User: The target is the fungal RNA-binding protein VTS1: MRSPNSSVKSPNSTRDGKKDEEDVDPKVLEDVPAWLRSLRLHKYTPNFEGMHWKDMVMMDEAALEAKGVAALGARRKMMKTFEIVRKKMGVDTPAGAAASA
The starting design is this 72-residue minibinder: SIRREFERMARRQRRIMRAGDVAAADRFMDDLTNFYFGVEEYGLASRRDMREMMRLADEMIDEFERFMRRNQ

The two are predicted to dock like this:
Amino acid sequence: MRSPNSSVKSPNSTRDGKKDEEDVDPKVLEDVPAWLRSLRLHKYTPNFEGMHWKDMVMMDEAALEAKGVAALGARRKMMKTFEIVRKKMGVDTPAGAAASA
Amino acid sequence: SIRREFERMARRQRRIMRAGDVAAADRFMDDLTNFYFGVEEYGLASRRDMREMMRLADEMIDEFERFMRRNQ
Repeated sequence: MRSPNSSVKSPNSTRDGKKDEEDVDPKVLEDVPAWLRSLRLHKYTPNFEGMHWKDMVMMDEAALEAKGVAALGARRKMMKTFEIVRKKMGVDTPAGAAASA
Repeated sequence: SIRREFERMARRQRRIMRAGDVAAADRFMDDLTNFYFGVEEYGLASRRDMREMMRLADEMIDEFERFMRRNQ
């Protein structure tokens, strides 16, 4: 009888599943600095100090600029990411925003 | 090519930081951020090139953070 002791997989190694560019992990959202680092937005971590992700994802582009996100590319990335998070976590925009199609 | 643009940007970052110009280093990070998110948004690079570009961007962000700590 062969002994498959080495079948203790290494489920790790690899992977890179990169397609997950916008996949949302709720545990990461609770750690805003780590979340921003995963998006390569961590230059702006000080600008959001003390904010919970639920408040962050409700900001519009003008609010982001006022918060100090001066780079347009960063604001566009944030707006796209925040929309995805709102949809996945069930947080809709306030009344008055067009219902997303 | 996108890689050559990134190499030019890295050389520019090093010149700015060597000169100790904090305001220019901060503005450079806005340019870098706009560049790599633009490439990502419009799909202008292969998946392999995107992975290398993001690795280089991570290095340049880390250099900026170290520079800012030294210049406080």
Where do they meet?

Model: The binder's second and third helices lie against two mostly helical stretches of the target, Arg37 to Pro46 and Ala70 to Lys80, both rich in basic side chains. All structures and effects described here are a model's predictions, plausible but untested by experiment.

User: The first step makes D30S and F37Y in the binder. What happens?

Model: The pair is predicted to destabilize the complex greatly. In the starting design, Asp30 forms a salt bridge with target Lys43 and touches Ala71, while Phe37 nestles among target Arg40, Leu41, Gly73, Ala74 and Lys77. Serine removes a charge and tyrosine adds a hydroxyl to a snug site. Either could be responsible, and the variant cannot be placed reliably.

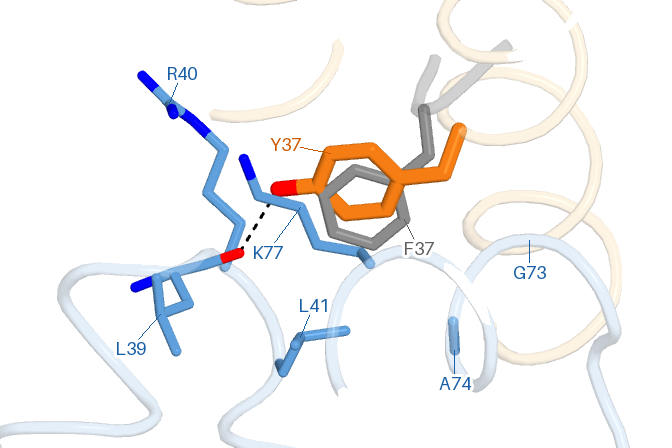
F37Y near target Arg40, Leu41, Gly73 and Lys77, with the old side chain gray, the new one orange and target residues blue. The close-ups each come from a single predicted structure, whose polar contacts are dashed; the text counts only contacts that most of the models share.

User: What about E40D?

Model: Predicted affinity falls. Binder Glu40, on the second helix, pairs with target Lys77, whereas aspartate makes no lasting contact. The charge is the same, so the shorter reach is the likely cause.

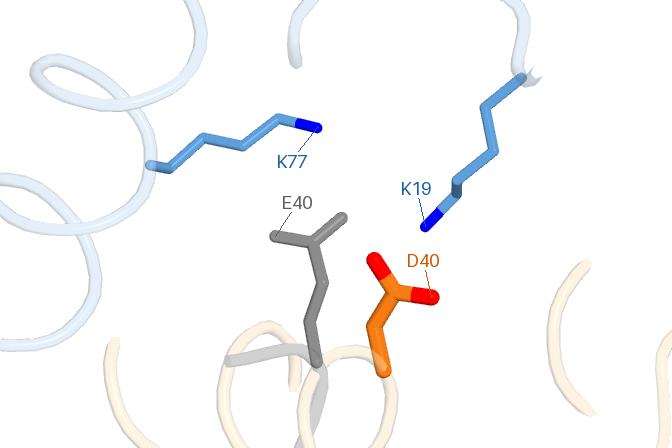
E40D with target Lys19 and Lys77.

User: And D26Q with E40Q?

Model: The modelled interaction gets much weaker. Binder Asp26 and Glu40 form salt bridges with target Lys43 and Lys77, respectively. Glutamine can hydrogen-bond but has no charge to offer either lysine. No dependable arrangement emerges, and the two effects cannot be separated.

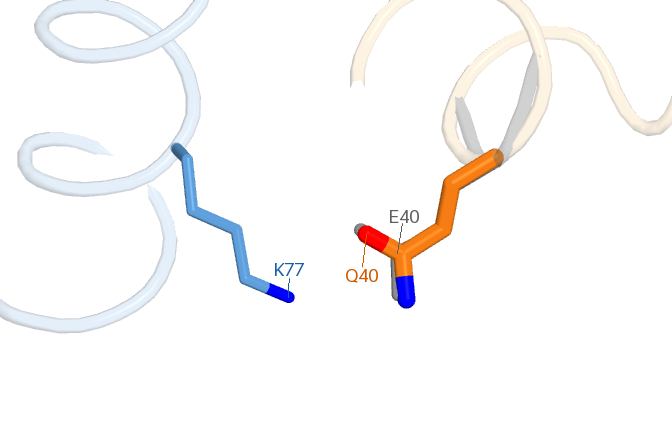
E40Q overlaid on the earlier pose, beside target Lys77.

User: How do E40F and R47H fare?

Model: Predicted affinity is far lower. Phenylalanine cannot replace Glu40's salt bridge to target Lys77, while binder Arg47, on the third helix, only grazes target Gly17, Lys18 and Lys19. That makes the lost acid the likelier culprit, though the variant's position is too uncertain to tell.

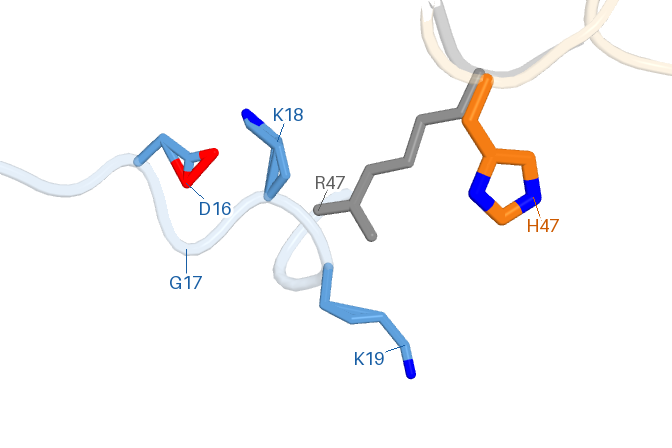
R47H overlaid on the earlier pose, near target Asp16 through Lys19.

User: What does N34K do?

Model: It is predicted to destabilize the complex severely. Binder Asn34 rests against target Ala71 and hydrogen-bonds to the backbone of Leu72 and Gly73, where a helix begins. A compact amide suits such exposed backbone, while lysine is long and brings positive charge to a basic surface. The model finds no convincing fit for it.

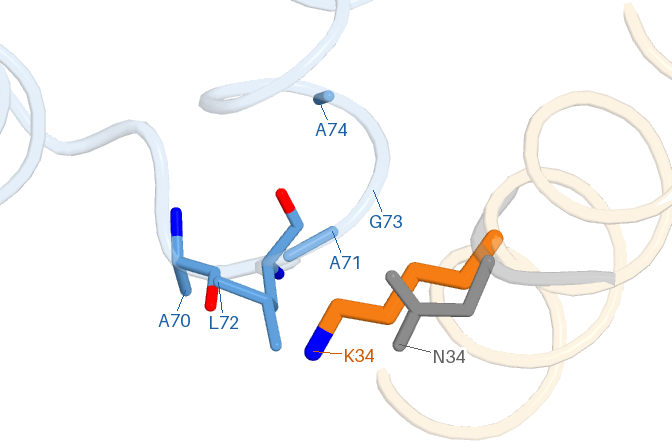
N34K overlaid on the earlier pose, by target Ala70 through Ala74.

User: And N34D together with E65D?

Model: Predicted affinity drops sharply, leaving no trustworthy placement. Aspartate matches Asn34 in size but lacks its hydrogen-bond donor, which may matter against the target backbone. Binder Glu65, on the third helix, only brushes target Arg37 and His42, so suspicion falls mainly on position 34, without proof.

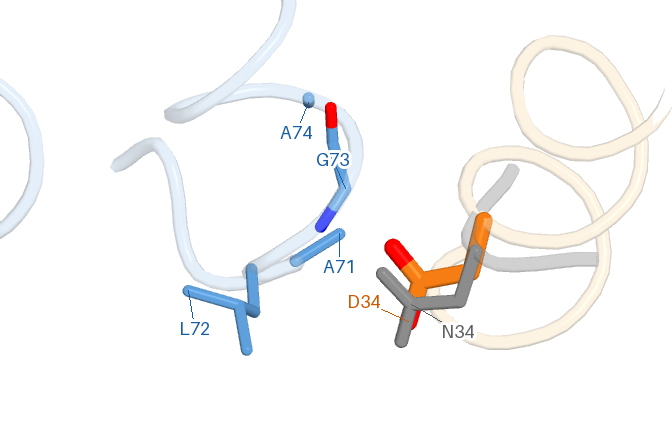
N34D overlaid on the earlier pose, by target Ala71 through Ala74.

User: What comes of N34F with F37H?

Model: The modelled interaction becomes far weaker. Phe34 cannot make asparagine's side-chain hydrogen bonds and only skims target Leu72, Gly73 and Ala74. His37 keeps just Lys77 from the old phenylalanine's partners. The binder shifts, and its Thr33 loses target Ala74, suggesting that this part of the helix no longer seats well.

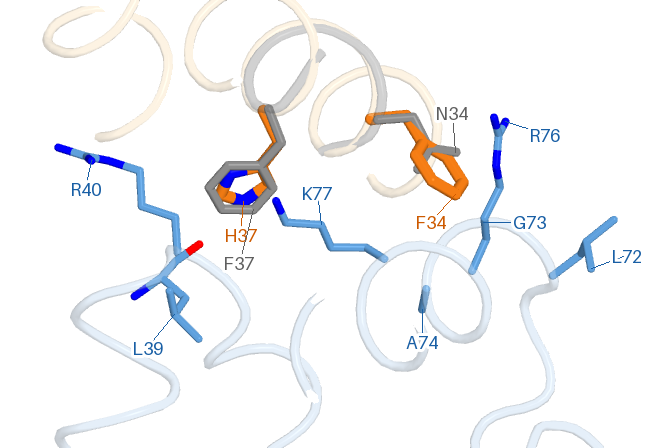
F37H and N34F near target Arg40, Leu72, Gly73, Ala74 and Lys77, with the old binder overlaid on the new pose.

User: How about E41N and R51G?

Model: Predicted affinity is lower. Binder Glu41 bridges to target Arg76 and Lys80, which the shorter, neutral asparagine hardly reaches. Gly51 gives up the binder arginine's salt bridge to target Asp16, and glycine also tends to loosen helices. Both changes could contribute.

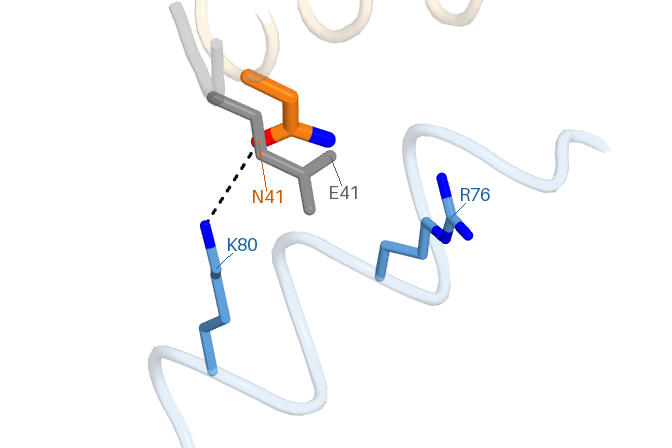
E41N with target Arg76 and Lys80.

User: What does F37Q do by itself?

Model: The modelled interaction gets weaker. Glutamine still meets target Gly73 and Lys77 but loses Arg40, Leu41 and Ala74. Binder Thr33 gains contact with target Tyr44, apparently too little to compensate. A broad nonpolar ring probably fills this site better than a flexible amide.

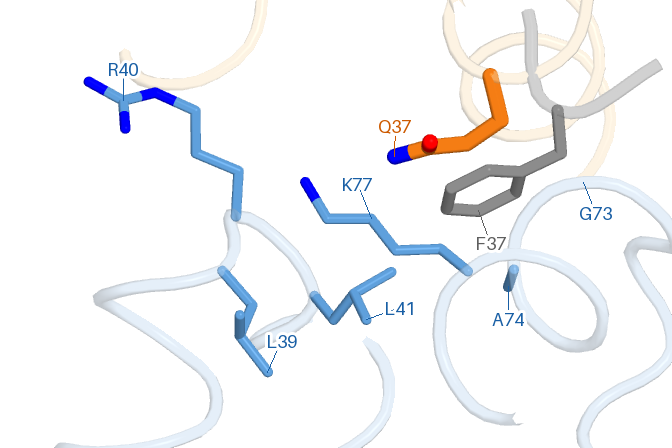
F37Q among target Arg40, Leu41, Gly73, Ala74 and Lys77.

User: And D30L with N34L?

Model: Predicted affinity falls steeply. Leucine is similar in shape to both original residues, but can supply neither Asp30's salt bridge to target Lys43 nor Asn34's bonds to the target backbone. The model cannot settle on a position for this variant, consistent with a patch that needs polar partners.

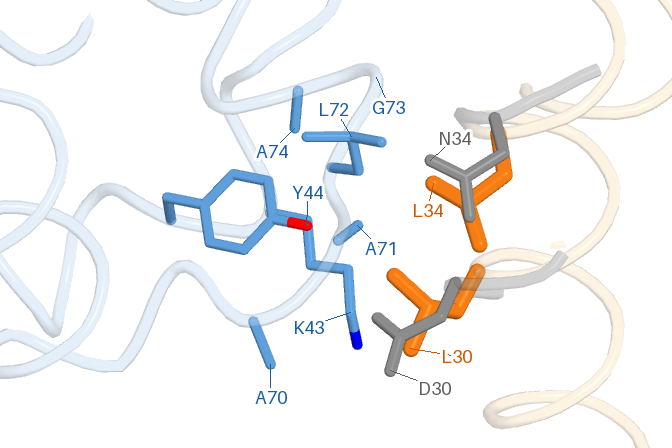
N34L and D30L near target Lys43, Tyr44 and Ala70 through Ala74.

User: What happens with M29W and D58K?

Model: Predicted affinity is essentially unchanged. Trp29 leans on target Lys43 as methionine does. Lys58, on the third helix, still lies against target Arg40 but loses aspartate's salt bridge. Elsewhere, binder Asp26 gains a hydrogen bond to Lys43 involving backbone, Glu41 settles against target Arg76, and Phe64 loses Lys43. Gains and losses may cancel. The starting design remains the running best.

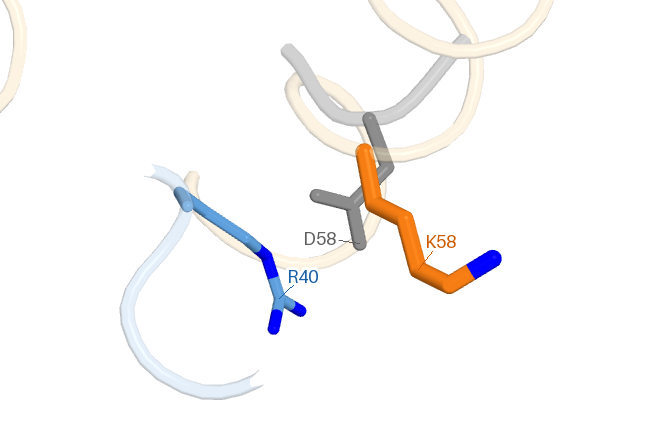
D58K beside target Arg40.

User: What about D31A?

Model: This is predicted to stabilize the complex greatly, and it becomes the running best. Neither aspartate nor alanine here holds a contact with the target, so direct contacts do not explain the gain. Alanine favors helices and may steady the segment carrying binder Asp30 and Asn34, but that is an inference.

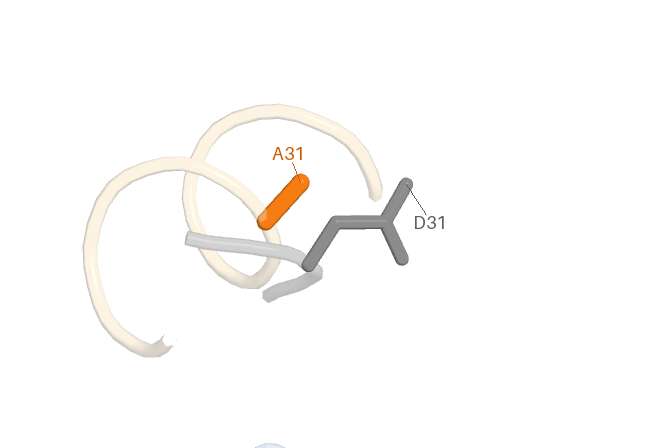
D31A, with no target residue near enough to be drawn.

User: On that background, what do D30E and N34Q do?

Model: The modelled interaction is much weaker. In the running best, Asp30 bridges to target Lys43, hydrogen-bonds to Tyr44 and touches Ala71. Glu30 keeps the first two bonds, and also reaches Ala70 and the Ala71 backbone. Gln34 bonds to the target backbone at Leu72 as well as Gly73. Binder Thr33 gains target Tyr44, while binder Tyr36 loses its bond to the target Arg40 backbone. These contacts hardly explain so large a loss, though longer side chains may disturb a close fit.

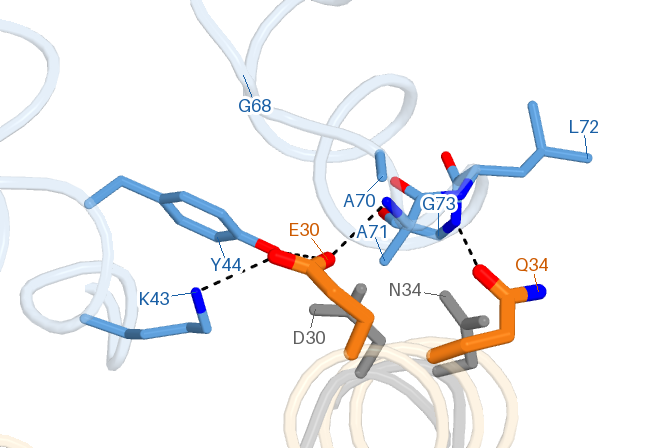
D30E and N34Q near target Lys43, Tyr44 and Ala70 through Gly73.

User: And D30E paired with Y36N?

Model: This pair is predicted to destabilize the complex heavily, and its placement is unreliable. Binder Tyr36 lies along target Arg40 and bonds to its backbone, a reach asparagine probably lacks. Glu30 again lengthens the acid facing target Lys43. Since it is never tried alone, its share is unknown.

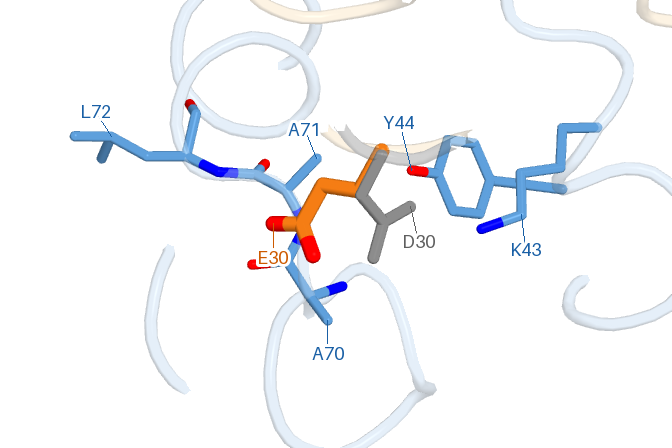
D30E overlaid on the earlier pose, near target Lys43, Tyr44 and Ala71.

User: How do L32M and M68R fare?

Model: Predicted affinity rises, and both join D31A in the running best. Binder position 32 stays clear of the target with either residue. Met68, late in the third helix, has no stable contact, but arginine hydrogen-bonds to the backbone of target Lys43. That long donor plausibly explains the gain, although Met32 could help within the binder.

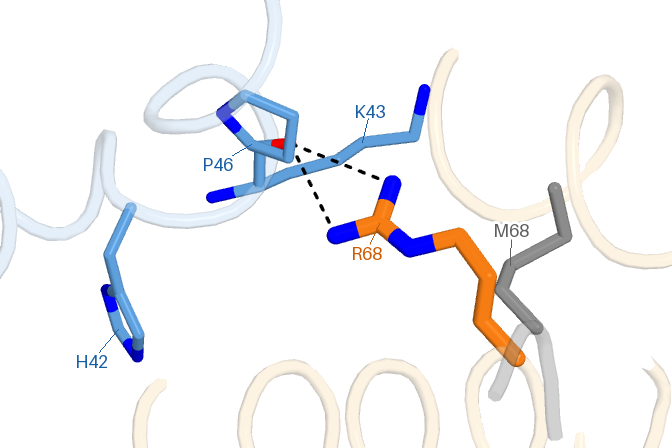
M68R near target His42, Lys43 and Pro46.

User: What does D30N do?

Model: Predicted affinity falls. Asparagine keeps the hydrogen bond to target Tyr44 and the contact with Ala71, but the salt bridge to Lys43 becomes an ordinary hydrogen bond. With shape nearly preserved, this points to the value of the negative charge.

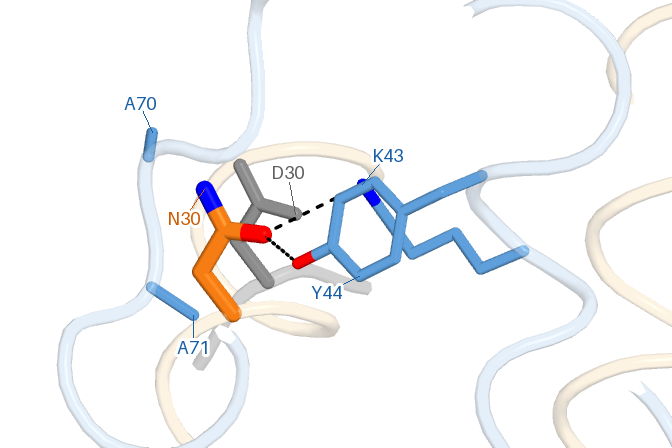
D30N with target Lys43, Tyr44, Ala70 and Ala71.

User: And D58Y with E65V?

Model: The modelled interaction gets stronger, and both changes are kept. Tyr58 trades aspartate's salt bridge with target Arg40 for hydrogen bonds to the backbone of target Arg37 and Ser38, its ring lying against both arginines. Val65 sits against target His42, which glutamate only grazes. Binder Glu40 picks up a salt bridge to Arg40, perhaps replacing the lost one, while Phe37 loses target Ala74. Closer packing along the third helix may explain the gain, but neither change is isolated.

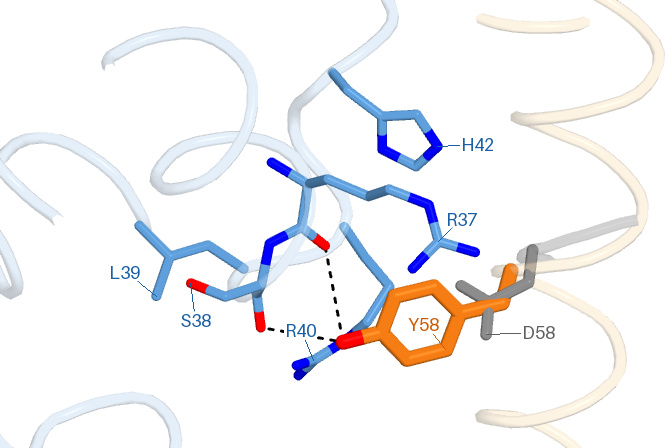
D58Y beside target Arg37, Ser38, Arg40 and His42.

User: Which design is best overall?

Model: The one carrying D31A, L32M, M68R, D58Y and E65V. Its predicted affinity is far higher than the starting design's, and its interface is modelled with confidence.

Its sequence is: SIRREFERMARRQRRIMRAGDVAAADRFMDAMTNFYFGVEEYGLASRRDMREMMRLAYEMIDEFVRFRRRNQ

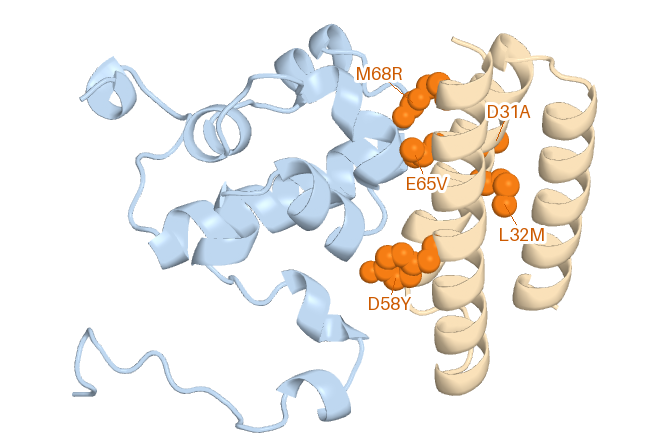
The final complex, with the target pale blue, the binder pale orange and side chains that differ from the start as orange spheres.

User: So what does this target want from a binder?

Model: The predictions favor a second helix with well-placed acids: Asp26 and Asp30 for target Lys43, Glu40 for target Lys77 and Arg40, and Glu41 for target Arg76 and Lys80. Between them, compact Asn34 meets the target backbone at Leu72 and Gly73, and nonpolar Phe37 fills the site by target Leu41. Just outside the interface, alanine is favored over aspartate at binder position 31.

On the third helix, they favor aromatic Tyr58 against target Arg37 and Arg40, nonpolar Ile61 and Val65 against His42, and a long donor, Arg68, for the Lys43 backbone. The support for positions 58, 65 and 68 comes from paired changes, and Ile61 is never varied.

They argue against neutralizing Asp30, shortening Glu40, putting glutamine in place of Phe37 or replacing Asn34. Every variant at position 34 has much lower predicted affinity, although only lysine is tried alone.